Substitutions in a minibinder against small archaeal modifier protein 2

The binder covers a patch of strands and loops on small archaeal modifier protein 2, from an unclassified Methanothrix. Methionine, leucine, valine and proline side chains form much of this surface, with charged residues and exposed backbone alongside. The 81-residue minibinder meets it mainly through its third and fourth helices.

Target sequence: MAVVEATLVKGKEETRKSVCLPDGATYYDLLDALQVNSETVMVLRDGQPVPEDDRIGPGSIRILQVVSSG

Starting binder: MSKEEMLEVARELVKENGLDSVSESAVEKIVDLIMKAIESGDEDFEDVAQAFINYQKGLSIEEKIAAMKLMKLLWRYIFQQ

The two are predicted to dock like this:
Amino acid sequence: MAVVEATLVKGKEETRKSVCLPDGATYYDLLDALQVNSETVMVLRDGQPVPEDDRIGPGSIRILQVVSSG
Amino acid sequence: MSKEEMLEVARELVKENGLDSVSESAVEKIVDLIMKAIESGDEDFEDVAQAFINYQKGLSIEEKIAAMKLMKLLWRYIFQQ
Repeated sequence: MAVVEATLVKGKEETRKSVCLPDGATYYDLLDALQVNSETVMVLRDGQPVPEDDRIGPGSIRILQVVSSG
Repeated sequence: MSKEEMLEVARELVKENGLDSVSESAVEKIVDLIMKAIESGDEDFEDVAQAFINYQKGLSIEEKIAAMKLMKLLWRYIFQQ
């Protein structure tokens, strides 16, 4: 189990979140824990897009809201 | 890589990934944004994504999702492999 920190970015608003996830968790697992629809966001690690099915690696995680859905 | 070459790559990615809802003007905008990043040496994808978010206002949700996928695929083709 590890604490994973991520910043949710919507326009100019940023919200920091922390969740506890099993070792080997993917970015999909992070998005599920945050109750974020993976189809509406981009997950960035150190400013670069990552496939959501990758295991979470070191680096700063930003989750950019691109599509606003109800 | 030239803009024309990148447009061809982007169009192939649209075809290969079923992203038909992306308009030609959106494809060209995405290419322009990525070309600008290459020319300035800006490797921060968030800047490109934020610029596109402002452009996409008024597009359907389906086109927004498809355009987002295209932008990620093209960036990875060029910068991340």

Every structure here, and every gain, loss or tie, is computed rather than measured. Each round makes substitutions in the reference, meaning the best binder so far, and compares the variant with it.

Round 1. Should we expect D44N to boost binding?

Prediction: No, expect little change. This binder loop residue only grazes target G47 and Q48, whether charged or neutral. The starting design remains the reference.

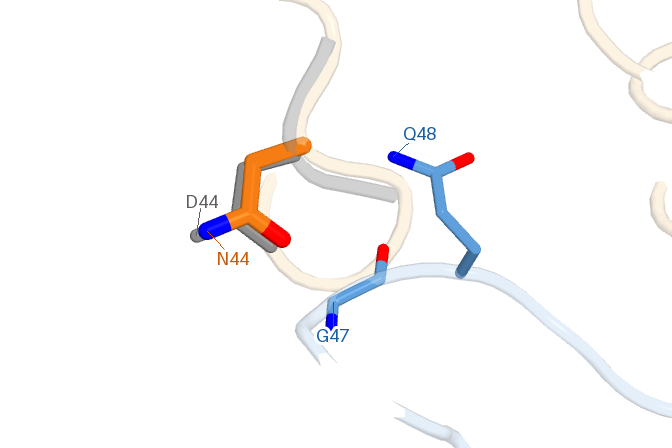
D44N near target G47 and Q48, with the old side chain gray, the new one orange and target residues blue. The close-ups each come from a single predicted structure, whose polar contacts are dashed; the text counts only contacts that most of the models share.

Round 2. Do Q50R and I61V together make a better or a worse binder?

Prediction: Neither; it stays comparable. On helix 3, binder Q50 rests against target L64. Arginine instead hydrogen-bonds to the backbone of target G11 but brings its positive charge near target R62, effects that may cancel. Binder position 61 skims target V67 before and after. Neither substitution is kept.

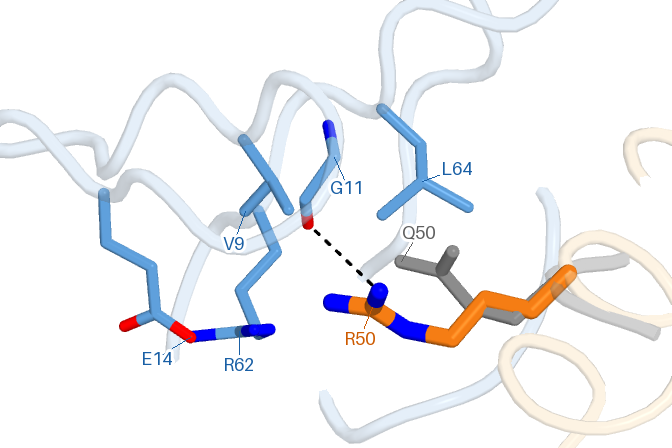
Q50R with target V9, G11, R62 and L64.

Round 3. Which binds more tightly, the F45A variant or the reference?

Prediction: The F45A variant. On helix 3, binder F45 lies against target M42, L44 and P49, while its backbone hydrogen-bonds to that of target G47. Alanine keeps that bond and the P49 contact, and binder A49 and I61 now reach target M42 and V67, respectively. Removing the ring may let the helices settle more closely. This variant becomes the reference.

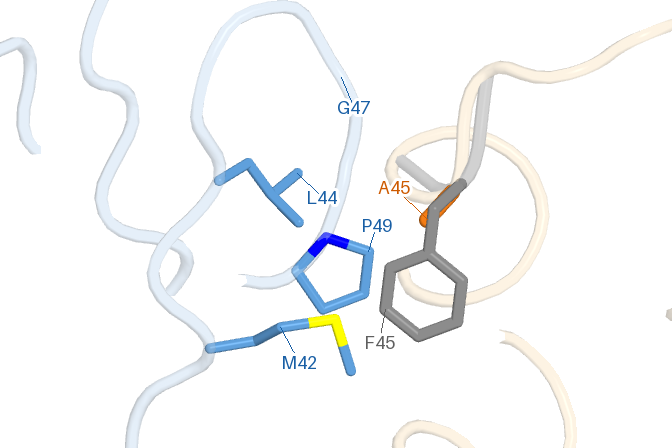
F45A with target M42, L44, G47 and P49.

Round 4. True or false: D44N with R76M boosts affinity?

Prediction: True, affinity goes up. On helix 4, binder R76 touches target P51, whereas methionine covers both P49 and P51, plausibly a good nonpolar match for proline rings. Binder K72 gains a hydrogen bond to the backbone of target V50, although binder A49, M71 and K72 leave target M42. Position 44 still makes only glancing contact. Round 1 points toward R76M as the cause, but it is never tested alone. Both are carried forward.

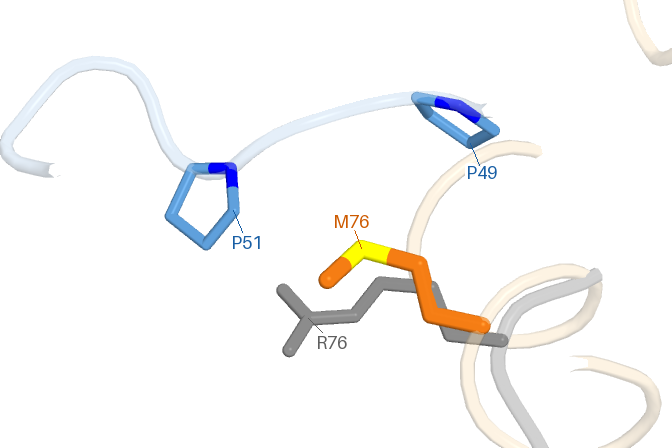
R76M with target P49 and P51.

Round 5. Does combining E46D and I53V help or hurt?

Prediction: It hurts. Both shorten helix 3 side chains. Aspartate keeps the salt bridge to target R62 and the contacts with target L44 and L64, but loses glutamate's packing against R62. Valine, like isoleucine, touches target V66. Reduced reach may matter, though the two effects cannot be separated. The reference stands.

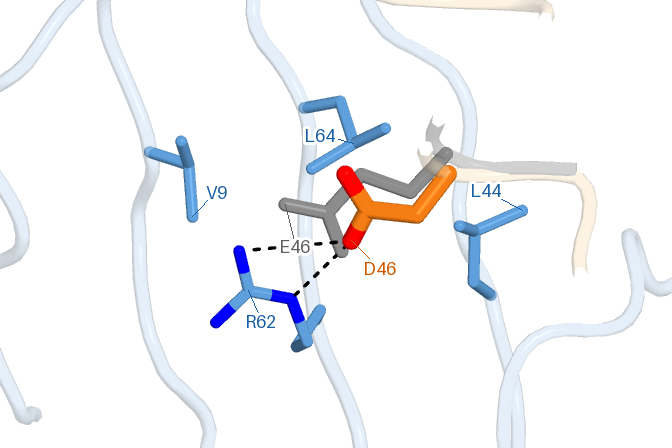
E46D with target V9, L44, R62 and L64.

Round 6. With K15R and A67G, is binding increased, decreased or unchanged?

Prediction: Increased. Neither binder position, on helices 1 and 4, has a lasting target contact before or after. Binder M71 regains target M42, while binder Q56 loses its hydrogen bond to the backbone of target V66 and binder M68 leaves target T40 and V41. These shifts do not explain the gain. Both substitutions join the reference.

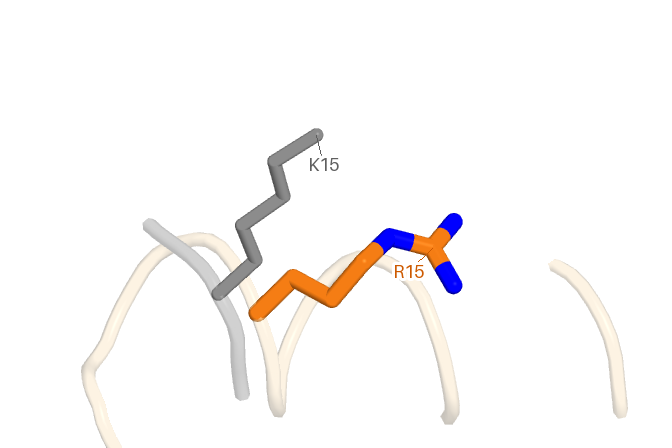
K15R, with no target residue close enough to draw.

Round 7. Should we expect N44T with M68I to boost binding?

Prediction: No, expect a decline. In the reference, binder N44 rests on target G47, and M68 on helix 4 spans target M42 and V66. Threonine loses its contact, and the branched isoleucine reaches only V66. Binder A49 picks up target M42, but the backbone hydrogen bonds from binder E43 and A45 to target Q48 and G47 disappear, perhaps loosening that edge. The pair is dropped.

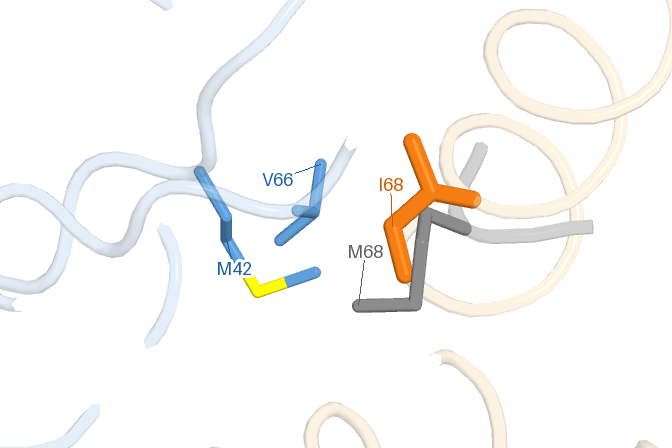
M68I with target M42 and V66.

Round 8. Does A45Q make a better or a worse binder?

Prediction: A much worse binder. Glutamine only brushes target G47, Q48 and P49, giving up alanine's backbone bond and proline packing. Binder E43, I61 and M71 lose their holds too. New contacts, from binder F52 to target V66 and binder K72 to the backbone of target S38 and V41, suggest that the long polar side chain shifts the whole binder. Alanine stays.

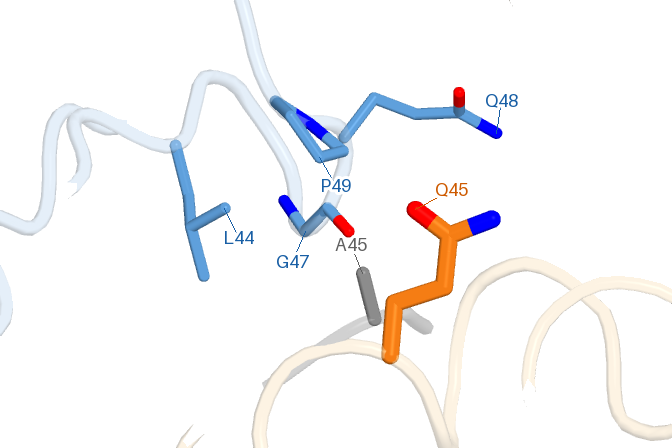
A45Q with target L44, G47, Q48 and P49.

Round 9. Which binds more tightly, the Y55E variant or the reference?

Prediction: The reference does, and it is retained. Neither residue at this helix 3 position holds onto the target, so the effect is probably indirect. Binder E46, I61 and I65 lose target L64, V67 and E39, respectively, while binder Q50 gains target L64 and binder I61 and K64 gain target V66. Tyrosine may help position the helices.

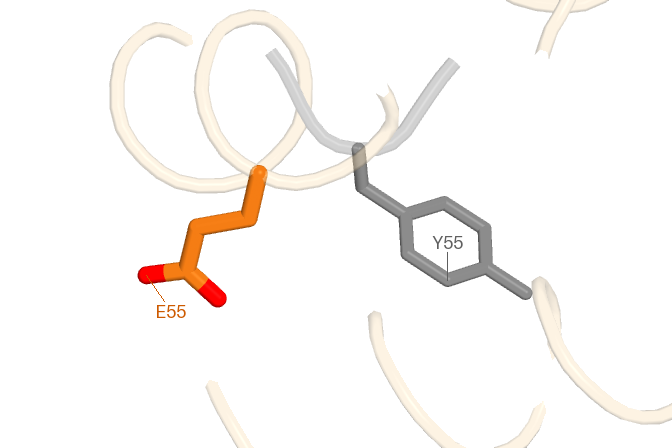
Y55E, with no target residue near enough to show.

Round 10. True or false: Q50L boosts affinity?

Prediction: False; affinity stays about level. Binder Q50 only skims target V9, G11 and L64. Leucine settles against L64, and binder K72 regains target M42, but the added packing brings no evident benefit. The reference is unchanged.

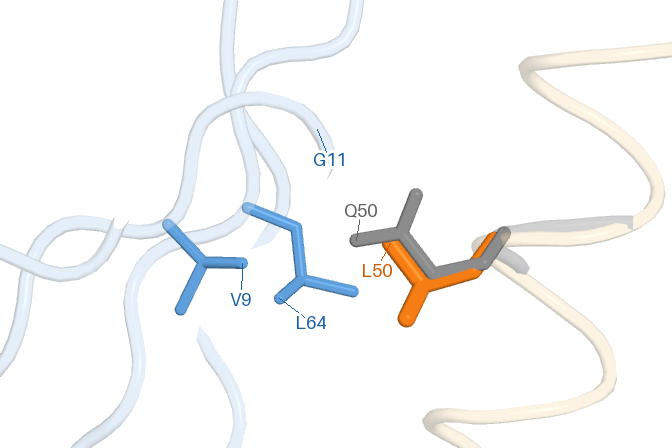
Q50L with target V9, G11 and L64.

Round 11. Does combining A45L and Q50M help or hurt?

Prediction: It hurts. Leucine keeps alanine's contacts and adds target M42 and L44, much like the original phenylalanine. Methionine at 50 leans on target G11, and binder M71 loses target M42. Bulk at 45 is the likelier culprit given rounds 3 and 8, though this pair cannot establish it. Both are discarded.

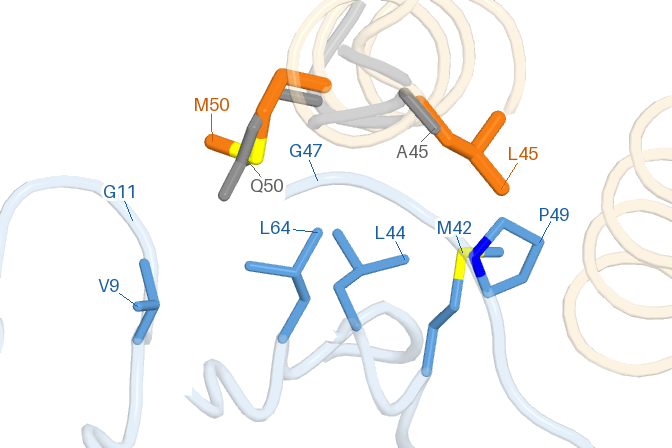
A45L and Q50M with target G11, M42, L44, G47, P49 and L64.

Round 12. With E43N and N44F, is binding increased, decreased or unchanged?

Prediction: Decreased. Binder position 43 keeps its backbone hydrogen bond to target Q48. Phenylalanine trades asparagine's fit against target G47 for faint contact with target D46, G47 and Q48, while binder K72 gains target M42. This polar turn may offer a large ring little to grip. Neither substitution is adopted.

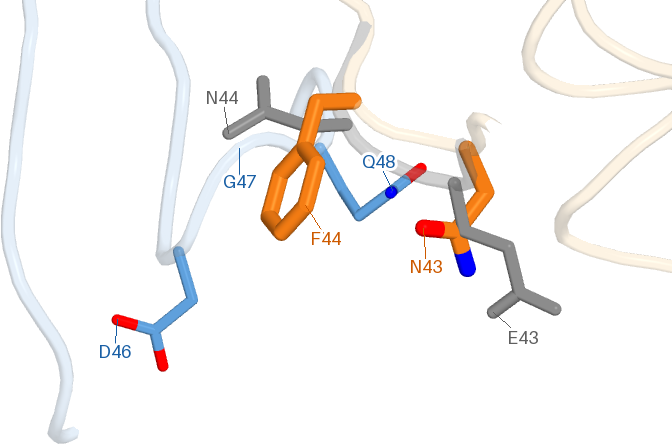
E43N and N44F with target D46, G47 and Q48.

Round 13. Should we expect D47I to boost binding?

Prediction: No, expect a decline. This helix 3 position on the binder makes no persistent target contact with either side chain, so contacts leave the loss unexplained. Aspartate stays.

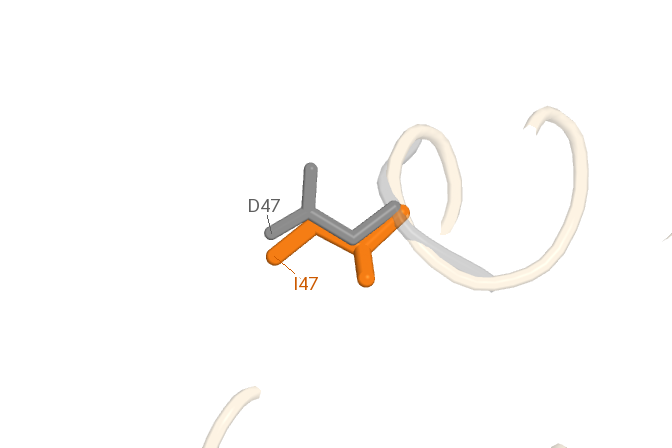
D47I, with no target residue close enough to draw.

Round 14. Do E46W and I53V together make a better or a worse binder?

Prediction: A worse binder. Tryptophan adds target V9 to glutamate's packing partners but cannot form the salt bridge with target R62. Binder V53 keeps target V66 and, along with binder Q50, gains target L64, while binder M76 loses target P49. The missing charge pair may be responsible, but I53V, shared with round 5, could be too. The reference holds.

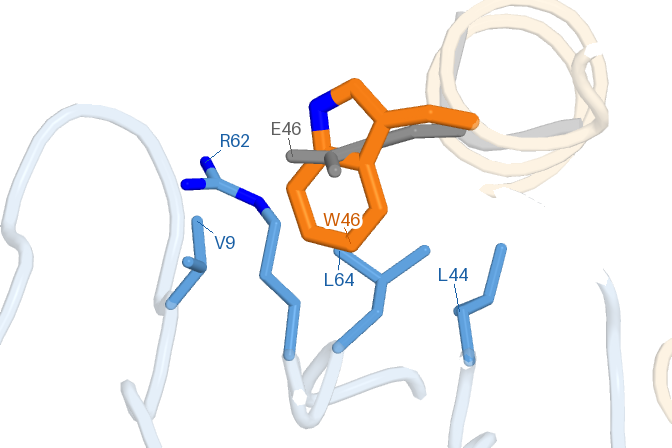
E46W with target V9, L44, R62 and L64.

Round 15. Which binds more tightly, the variant with I65V and K72R or the reference?

Prediction: The reference does. On helix 4, binder I65 lies against target E39, which the shorter valine scarcely reaches. Arginine preserves lysine's contact with target P49 and salt bridge to target E52, but loses the hydrogen bond to the backbone of target V50. Either loss could matter, and the pair is set aside.

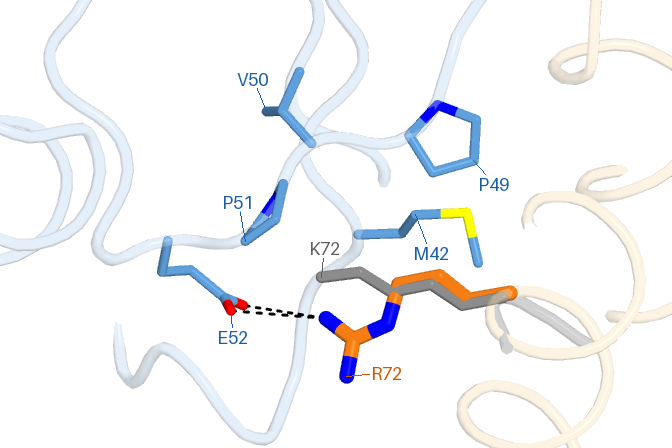
K72R with target M42, P49, V50, P51 and E52.

Round 16. True or false: I53L with M76Q boosts affinity?

Prediction: False; affinity goes down. Leucine keeps isoleucine's contact with target V66. Glutamine retains target P49 but loses P51, consistent with the prolines preferring a nonpolar partner, although I53L may contribute. Neither is kept.

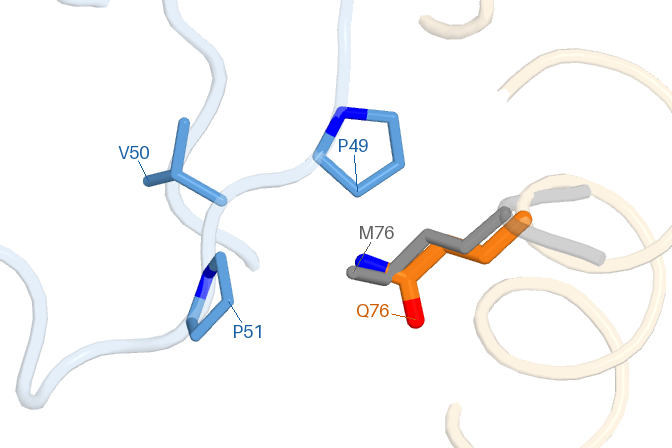
M76Q with target P49, V50 and P51.

The best design overall is the round 6 variant, carrying K15R, D44N, F45A, A67G and R76M. Its predicted binding is far better than the starting design's, and its interface is modelled with confidence.

Final binder: MSKEEMLEVARELVRENGLDSVSESAVEKIVDLIMKAIESGDENAEDVAQAFINYQKGLSIEEKIAGMKLMKLLWMYIFQQ

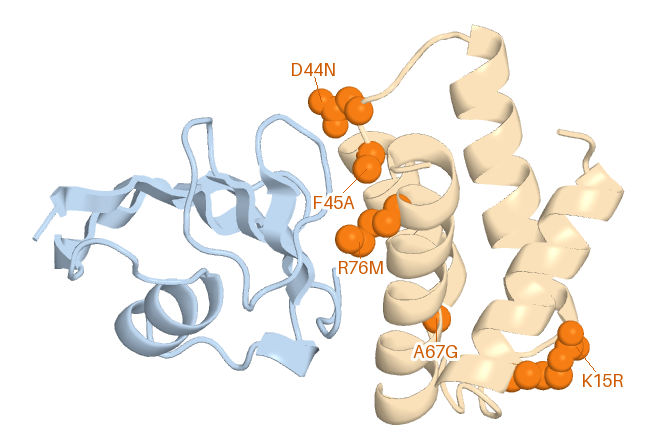
The final complex, with the target pale blue, the binder pale orange and side chains that differ from the start as orange spheres.

Against this target, the predictions most clearly favor a small side chain at binder position 45, beside target P49, with backbone hydrogen bonds from binder 43 and 45 to target Q48 and G47. Paired substitutions suggest, less firmly, glutamate at 46 for target R62, lysine at 72 for target V50 and E52, and flexible, nonpolar methionines at 68 for target M42 and V66 and at 76 for the prolines. Binder I53, I61, K64, I65 and M71 supply further packing, and the untested W75 hydrogen-bonds to target Q48 and rests on P49.

The predictions disfavor bulk at binder position 45 and the Y55E and D47I substitutions, even though those two lie off the interface. They also lean against a large ring at 44 and shorter side chains at 46, 53 or 65, each tried only in a pair. Extra packing at position 50 offers no predicted advantage.